Researcher: What is the target?

Modeller: An archaeal peptidylprolyl isomerase, or possibly one domain of it. The site combines strand residues, flanking loops rich in aspartate and a helical patch.

Researcher: The target sequence is: MDETSRTTATVVIDLYASQAPDHVENFIAHSVNDNYKSTIFHRVIDGFMIQGGDFESGTGSGGHAYNWYGYCNGQAETSSSACDRTSWTVGDEANNGLVHEPGVISMAKTSSPNTGGSQFFIVPEDSTPSHLDGQHTVFGKVSSGLSSVTAISDVETGDNDRPIFEVRLLSVDIS

The starting nanobody is: QVQLQESGGGLVQPGGSLRLSCAASGTGTGLYYAGWYRQAPGKERELVASINEGGKTKYAESVEGRFTISRDNVKNTLYLQMNSLKPEDTAMYYCRDRANESWGQGTQVTVSS

Computed backbone of the complex, before any changes:
């Protein structure tokens, strides 16, 4: 009975609170409340990005903002009273002067504005997805462990770009 | 929403060539991260070739050197040039826009004498 061996890695990310304050606050709030603990990178595309943070379904269909940021499923509202929490989204901060270069962390969302909830993606070493500039909010950048992000981007995936062997995000620690 | 339509499939003899096309339409992206997949009867769908935003390509080992993926950013069209076709290449071929998670309906390629 030989046990399955596992590899763990640490990725350190500097958050850009001045350029994307709501996105940084939302990421921190999910992190300190363990919403990202034991989630997976459910969608991985070599030469593009690794995507995770769907604490609701693990498929890319779920996740929501931790706090009320004024948007209900992308629609601006003056109050949260008529908006179920599972529909809370963060308003885009994508015109903050930051671009999608290797190592950035950026917000996943639908094609509609202001629909980021909890999902995020990280850009590996060999990727510059510049077509996302001004549409997705860059809110940080990897300062250590980028080679691990690239290694994750290279794992074997099925036809929905889901890793064949799970890549699990064990925890996110804020310091 | 991106809609994808494949064309160019058909019946061809071993050693022959076909060129598949995939036209993208609708609102969204220009096939920045795209690929061709195939599914033979009774088998799982497999990635055959992919292309990223910068034009970097990758191929399944079974087709490398025989197939060429390319993209026309003006026409929003993805191509697969298939040369030296073998009976083992017989499958339904699908276009995928990987960034938008969209599939085409497929085009049949049959390699038979």
């Amino acid at each position: 009975m030989d046990e399955t061996s596992r590899t763990t890695a640490t990725v350190v990310i500097d958050l850009y609170a001045s350029q994307a304050p709501d996105h940084v606050e939302n990421f921190i709030a999910h992190s300190v409340n363990d919403n990202y603990k034991s989630t997976i990178f459910h969608r991985v595309i070599d030469g593009f990005m690794i995507q995770g943070g769907d604490f609701e379904s693990g498929t890319g269909s779920g996740g929501h903002a931790y706090n009320w940021y004024g948007y209900c499923n992308g629609q601006a509202e003056t109050s949260s009273s008529a908006c179920d929490r599972t529909s809370w989204t963060v308003g885009d901060e994508a015109n903050n002067g930051l671009v999608h270069e290797p190592g950035v962390i950026s917000m996943a969302k639908t094609s509609s504005p202001n629909t980021g909830g909890s999902q995020f993606f990280i850009v590996p070493e060999d990727s510059t997805p510049s077509h996302l500039d001004g549409q997705h909010t860059v809110f940080g950048k990897v300062s250590s462990g980028l080679s691990s992000v690239t290694a994750i981007s290279d794992v074997e995936t099925g036809d929905n770009d889901r890793p064949i062997f799970e890549v699990r995000l064990l925890s996110v620690d804020i310091s | 929403q991106v809609q994808l339509q494949e064309s160019g499939g058909g019946l061809v003899q071993p050693g022959g060539s076909l060129r598949l096309s995939c036209a993208a339409s609708g609102t969204g992206t220009g096939l920045y991260y795209a690929g061709w997949y195939r599914q033979a009867p009774g088998k799982e769908r497999e990635l055959v070739a992919s292309i990223n935003e910068g034009g970097k390509t990758k191929y399944a080992e079974s087709v490398e050197g025989r197939f060429t993926i390319s993209r026309d950013n003006v026409k929003n069209t993805l191509y697969l040039q298939m040369n030296s076709l073998k009976p083992e290449d017989t499958a339904m071929y699908y276009c995928r826009d990987r960034a938008n998670e969209s599939w085409g309906q497929g085009t049949q390629v049959t390699v038979s004498s």

Modeller: Numbering is sequential along each chain, with no antibody scheme. Every structure and binding effect here is computed, not measured.

Researcher: Take the binder mutations A99D/N100S, in CDR3. A99 rests on target F48 and hydrogen-bonds through its backbone to target R43, which N100 only grazes. Is the pair likely to harm binding?

Modeller: No, it is likely neutral, so the start remains the incumbent. D99 keeps alanine's contacts and adds a hydrogen bond to target H131, while S100 makes no lasting contact. Binder Y33 and E53 lose contact with target P129, perhaps offsetting the gain.

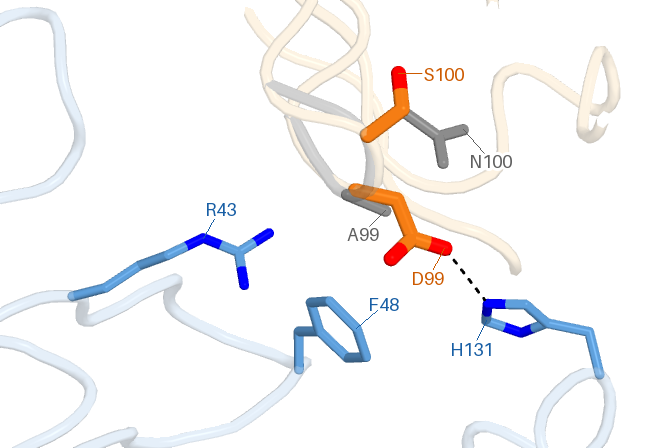
A99D/N100S with target R43, F48 and H131; old side chains are gray, new ones orange and target residues blue. Throughout, dashed lines are the polar contacts of just the one model drawn; the description keeps to bonds found in a majority of the models.

Researcher: Does Y32T/N100Q reduce predicted binding? Y32, in CDR1, lies against target H131, and N100 brushes target R43.

Modeller: No, it increases it, and this mutant becomes the incumbent. Neither new residue holds a steady contact. Binder Y37 and R45 gain hydrogen bonds to target D161 and D159, though some packing is lost. A subtle repositioning may help, but neither mutation can be credited alone.

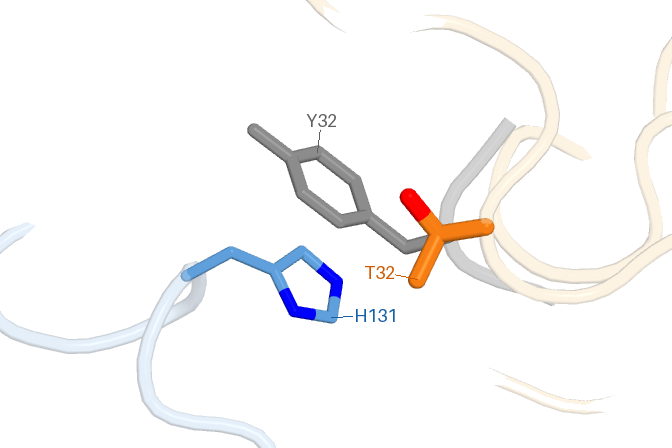
Y32T with target H131.

Researcher: K58, in CDR2, forms a salt bridge with target D46, and E101, in CDR3, forms one with target R43. Would K58E/E101K bind less well than the incumbent?

Modeller: Yes, far less well in the prediction, with no reliable binding geometry. Both reversals put like charges together, a plausible cause.

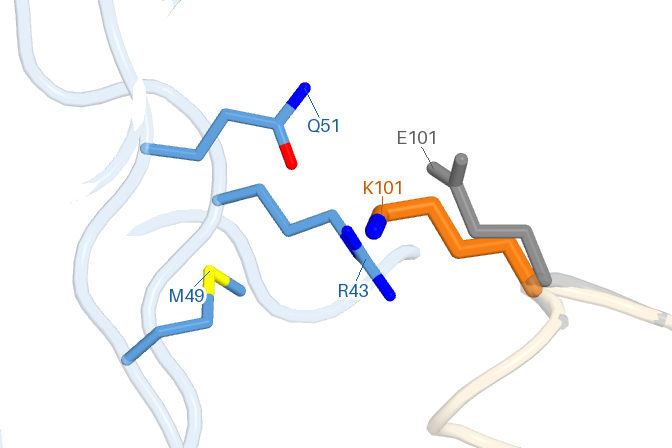
E101K, overlaid on the incumbent's pose, with target R43, M49 and Q51.

Researcher: R98, in CDR3, lies on target I45, pairs with D161 and makes a backbone hydrogen bond to R43. Is binding better after R98Y, or not?

Modeller: It is predicted to be much worse, and the placement becomes uncertain. Tyrosine offers a surface for packing but presumably cannot replace the charge facing D161.

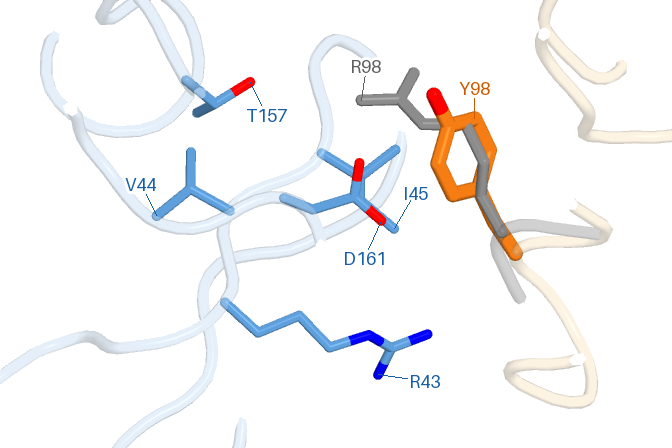
R98Y, overlaid on the incumbent's pose, with target R43, V44, I45, T157 and D161.

Researcher: Is Y33W/A99F likely to be harmful? Y33, in CDR1, touches target F48 and H131, and A99 also touches F48.

Modeller: Yes, likely very harmful, leaving no convincing complex. Two larger rings may crowd the space around F48, though either could be responsible.

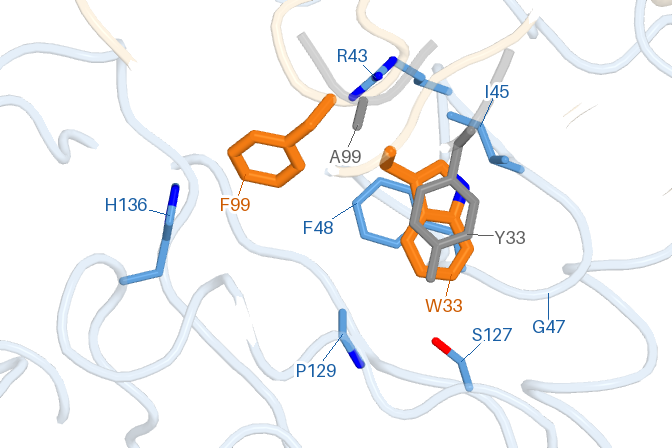
Y33W/A99F with target R43, I45, G47, F48, S127, P129 and H136.

Researcher: Does Y33T alone, replacing that ring against target F48 and H131, reduce binding?

Modeller: Yes, predicted binding falls sharply, with no dependable pose. Threonine keeps a hydroxyl but is probably too short to span those two target rings.

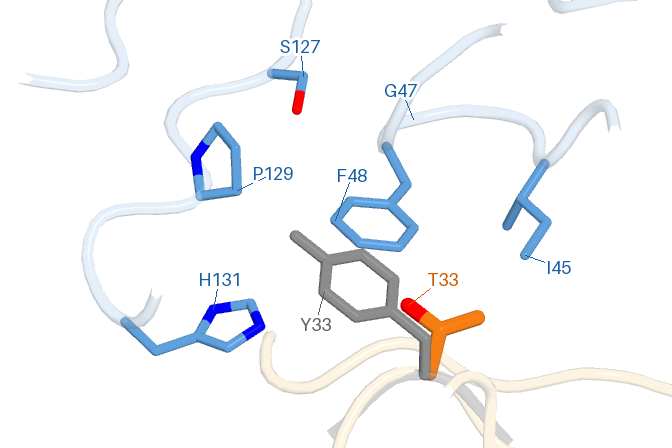
Y33T, overlaid on the incumbent's pose, with target residues including F48, P129 and H131.

Researcher: Would Y33M/E101S bind less well? It changes the tyrosine on target F48 and H131 and the glutamate paired with target R43.

Modeller: Yes, it is expected to bind far less well, and its position is unresolved. Methionine lacks a flat ring and serine lacks a charge, so both contacts may suffer.

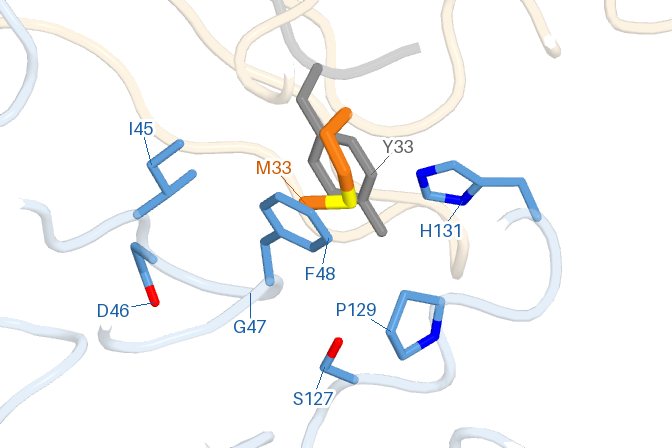
Y33M with target residues including F48, P129 and H131.

Researcher: E53, in CDR2, now just skims target T128. R96, in CDR3, pairs with target D161 but sits near the like-charged R43. Is binding better after E53G/R96T, or not?

Modeller: It is much worse in the model, with no trustworthy arrangement. Losing the salt bridge may outweigh any relief from repulsion, or glycine may loosen CDR2.

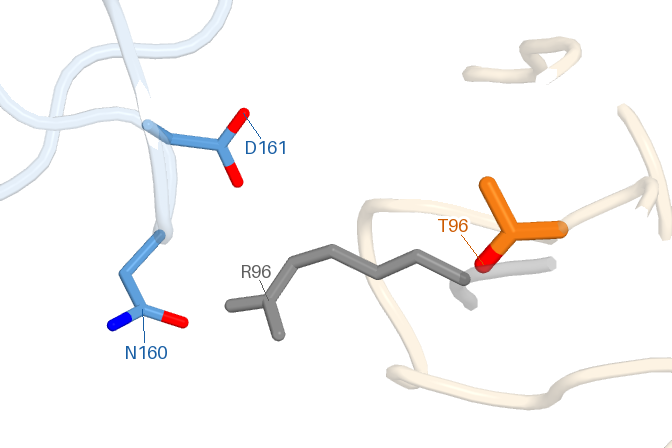
R96T with target N160 and D161.

Researcher: Is E101K by itself likely to be harmful, given that E101 packs and pairs with target R43?

Modeller: Yes, likely severely so, and no clear binding mode emerges. Lysine would be expected to repel R43. This mutation suffices for a large loss, so the earlier pair says little about K58.

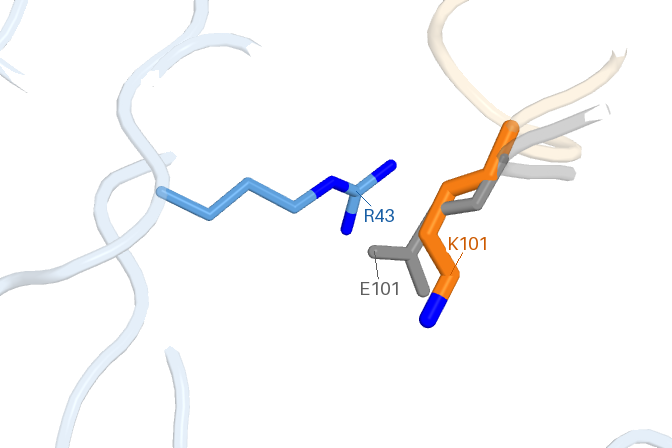
E101K with target R43.

Researcher: Does E101V, an uncharged replacement for that partner of target R43, reduce binding?

Modeller: Yes, greatly, according to the prediction, and the pose is again uncertain. Valine brings no charge repulsion, which suggests that the salt bridge itself matters.

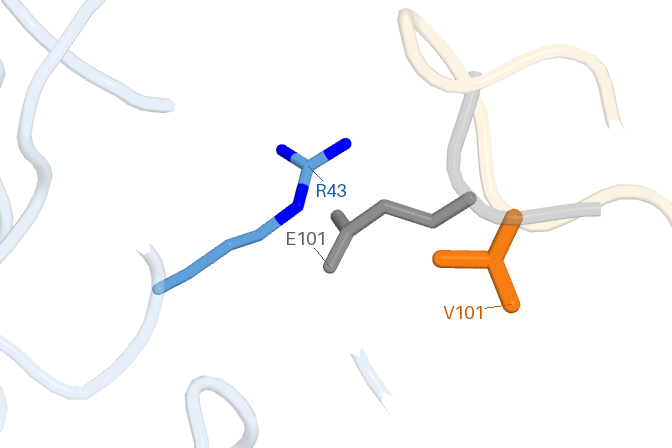
E101V with target R43.

Researcher: Would Y33F/E101F bind less well than the incumbent? Y33 contacts target F48 and H131, and E101 contacts target R43.

Modeller: Yes, far less well as modelled, with no settled placement. Losing the glutamate could explain it all, so whether Y33 needs its hydroxyl stays open.

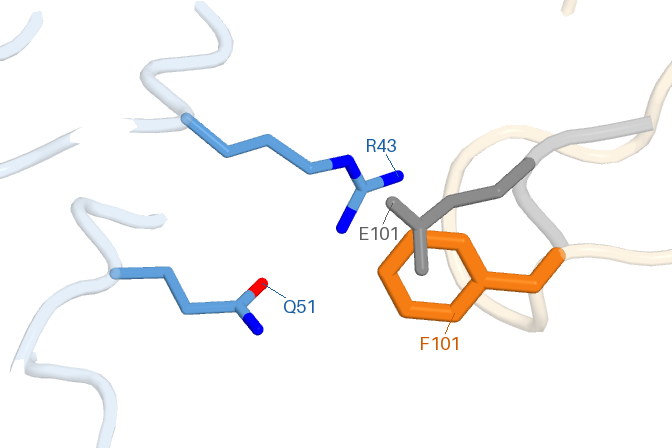
E101F with target R43 and Q51.

Researcher: R96 and R98 both form salt bridges with target D161. Is binding better after R96L/R98F, or not?

Modeller: It is predicted to be far worse, without a credible complex. Two hydrophobic residues would leave that aspartate with neither positive partner.

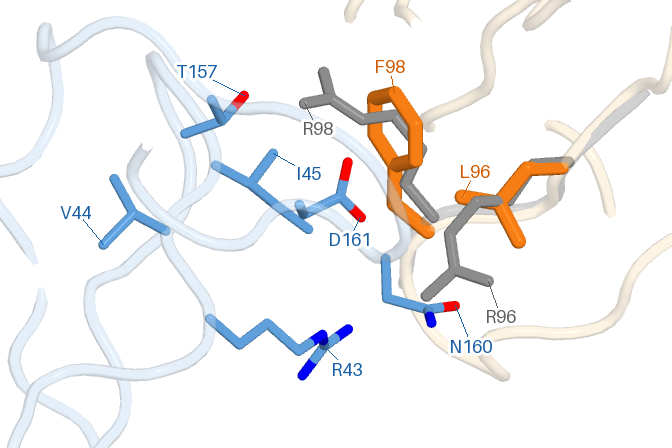
R96L/R98F, overlaid on the incumbent's pose, with target residues including R43, I45 and D161.

Researcher: Is K58T/R98M likely to be harmful? K58 pairs with target D46, while R98 reaches over I45 to D161.

Modeller: Yes, likely very harmful, and the model cannot place it with confidence. Methionine might mimic arginine's nonpolar stem, but both salt bridges would be gone, and their shares cannot be separated.

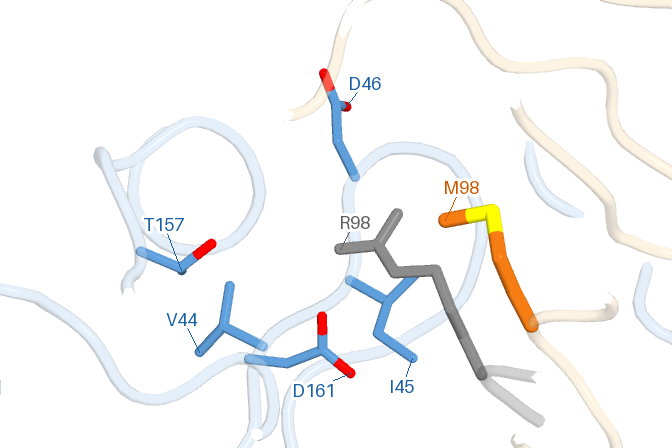
R98M with target V44, I45, D46, T157 and D161.

Researcher: Does Y33I/E101V reduce binding? Again, the original residues meet target F48 and H131, and target R43, respectively.

Modeller: Yes, the predicted drop is large, with no reliable pose. E101V alone already does that, so isoleucine's own effect is hidden.

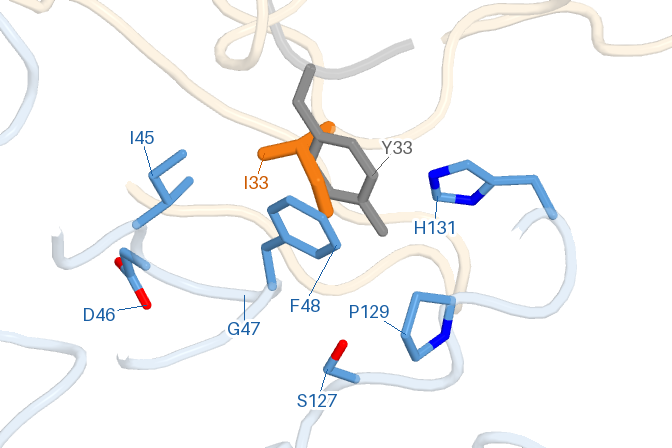
Y33I with target residues including F48, P129 and H131.

Researcher: G28 and A34, both in CDR1, have no persistent target contacts. Would G28N/A34P bind less well?

Modeller: Yes, much less well by prediction, and its placement is doubtful. Contacts do not explain this. Proline might distort the backbone beside binder Y33, or the loop may need glycine's flexibility.

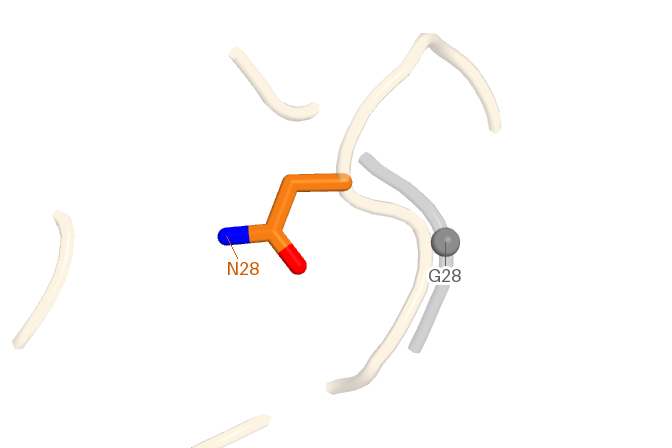
G28N, with no target residue near enough to draw.

Researcher: Is binding better after R98A, or not? It trims the arginine that touches target R43, I45 and D161.

Modeller: It is expected to be far worse, with no clear docking position. Since both small alanine and bulky tyrosine fare poorly, arginine's combination of reach and charge seems to be what counts.

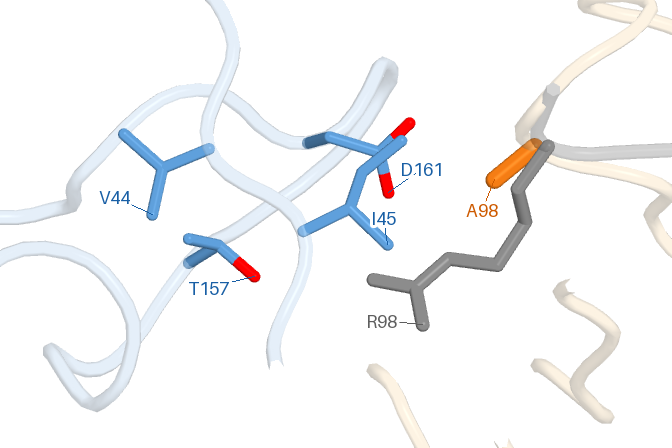
R98A with target V44, I45, T157 and D161.

Researcher: Is A99E likely to be harmful? A99 has its backbone bond to target R43 and its contact with F48.

Modeller: No, it is likely beneficial, and this mutant becomes the incumbent. E99 keeps both contacts, and also packs against and hydrogen-bonds to target H131. Binder R96 is no longer close to R43, though hydrogen bonds to target D159 and N160 disappear. Glutamate's length may let it lie along H131, where aspartate only made the hydrogen bond, but that mutant differed at other positions too.

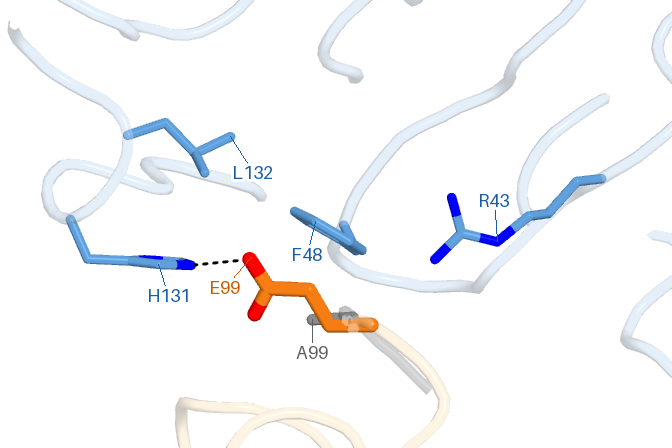
A99E with target R43, F48, H131 and L132.

Researcher: Does T32Y/N52T reduce binding? T32 has no steady contact, and N52, in CDR2, only lightly meets target D46 and G47.

Modeller: No, it increases predicted binding, giving a new incumbent. The restored Y32 lies against target H131, and T52 settles on G47. Binder Y33 gains packing with H131, and Y37 and W103 with D159, although Y37 loses its hydrogen bond to D161. Closer packing probably helps, but the credit cannot be divided.

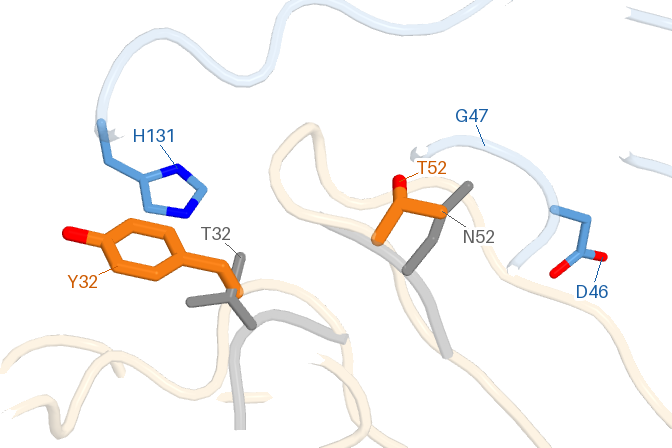
T32Y/N52T with target D46, G47 and H131.

Researcher: Which design comes out best overall?

Modeller: That one, which carries N52T/A99E/N100Q relative to the start. It has a confidently modelled interface and is predicted to bind far better than the start.

Its sequence is: QVQLQESGGGLVQPGGSLRLSCAASGTGTGLYYAGWYRQAPGKERELVASITEGGKTKYAESVEGRFTISRDNVKNTLYLQMNSLKPEDTAMYYCRDREQESWGQGTQVTVSS

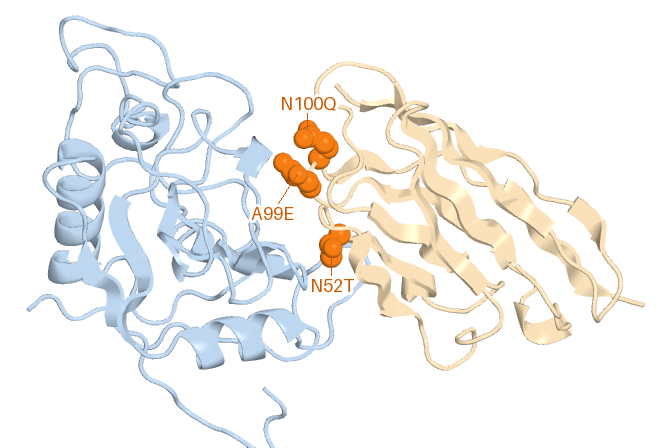
The whole final complex, with the target pale blue, the binder pale orange and side chains that differ from the start as orange spheres.

Researcher: What does this target want from a binder?

Modeller: The predictions favor matched charges around an aromatic patch. Single mutations support three binder positions most directly: arginine at 98 to cross target I45 and reach D161, glutamate at 101 for target R43, and tyrosine at 33 against target F48 and H131. Glutamate at 99 improves the predicted fit by engaging H131.

The best model also sets binder R45, K56, K58 and R96 against target D159, D126, D46 and D161, respectively, with Y32 on H131 and T52 on G47, although none is tested alone. The predictions argue against removing or reversing the charges at 98 and 101 or shrinking Y33. Less certainly, they disfavor enlarging 33 and 99 to bulky rings together, or changing G28 and A34 at the ends of CDR1.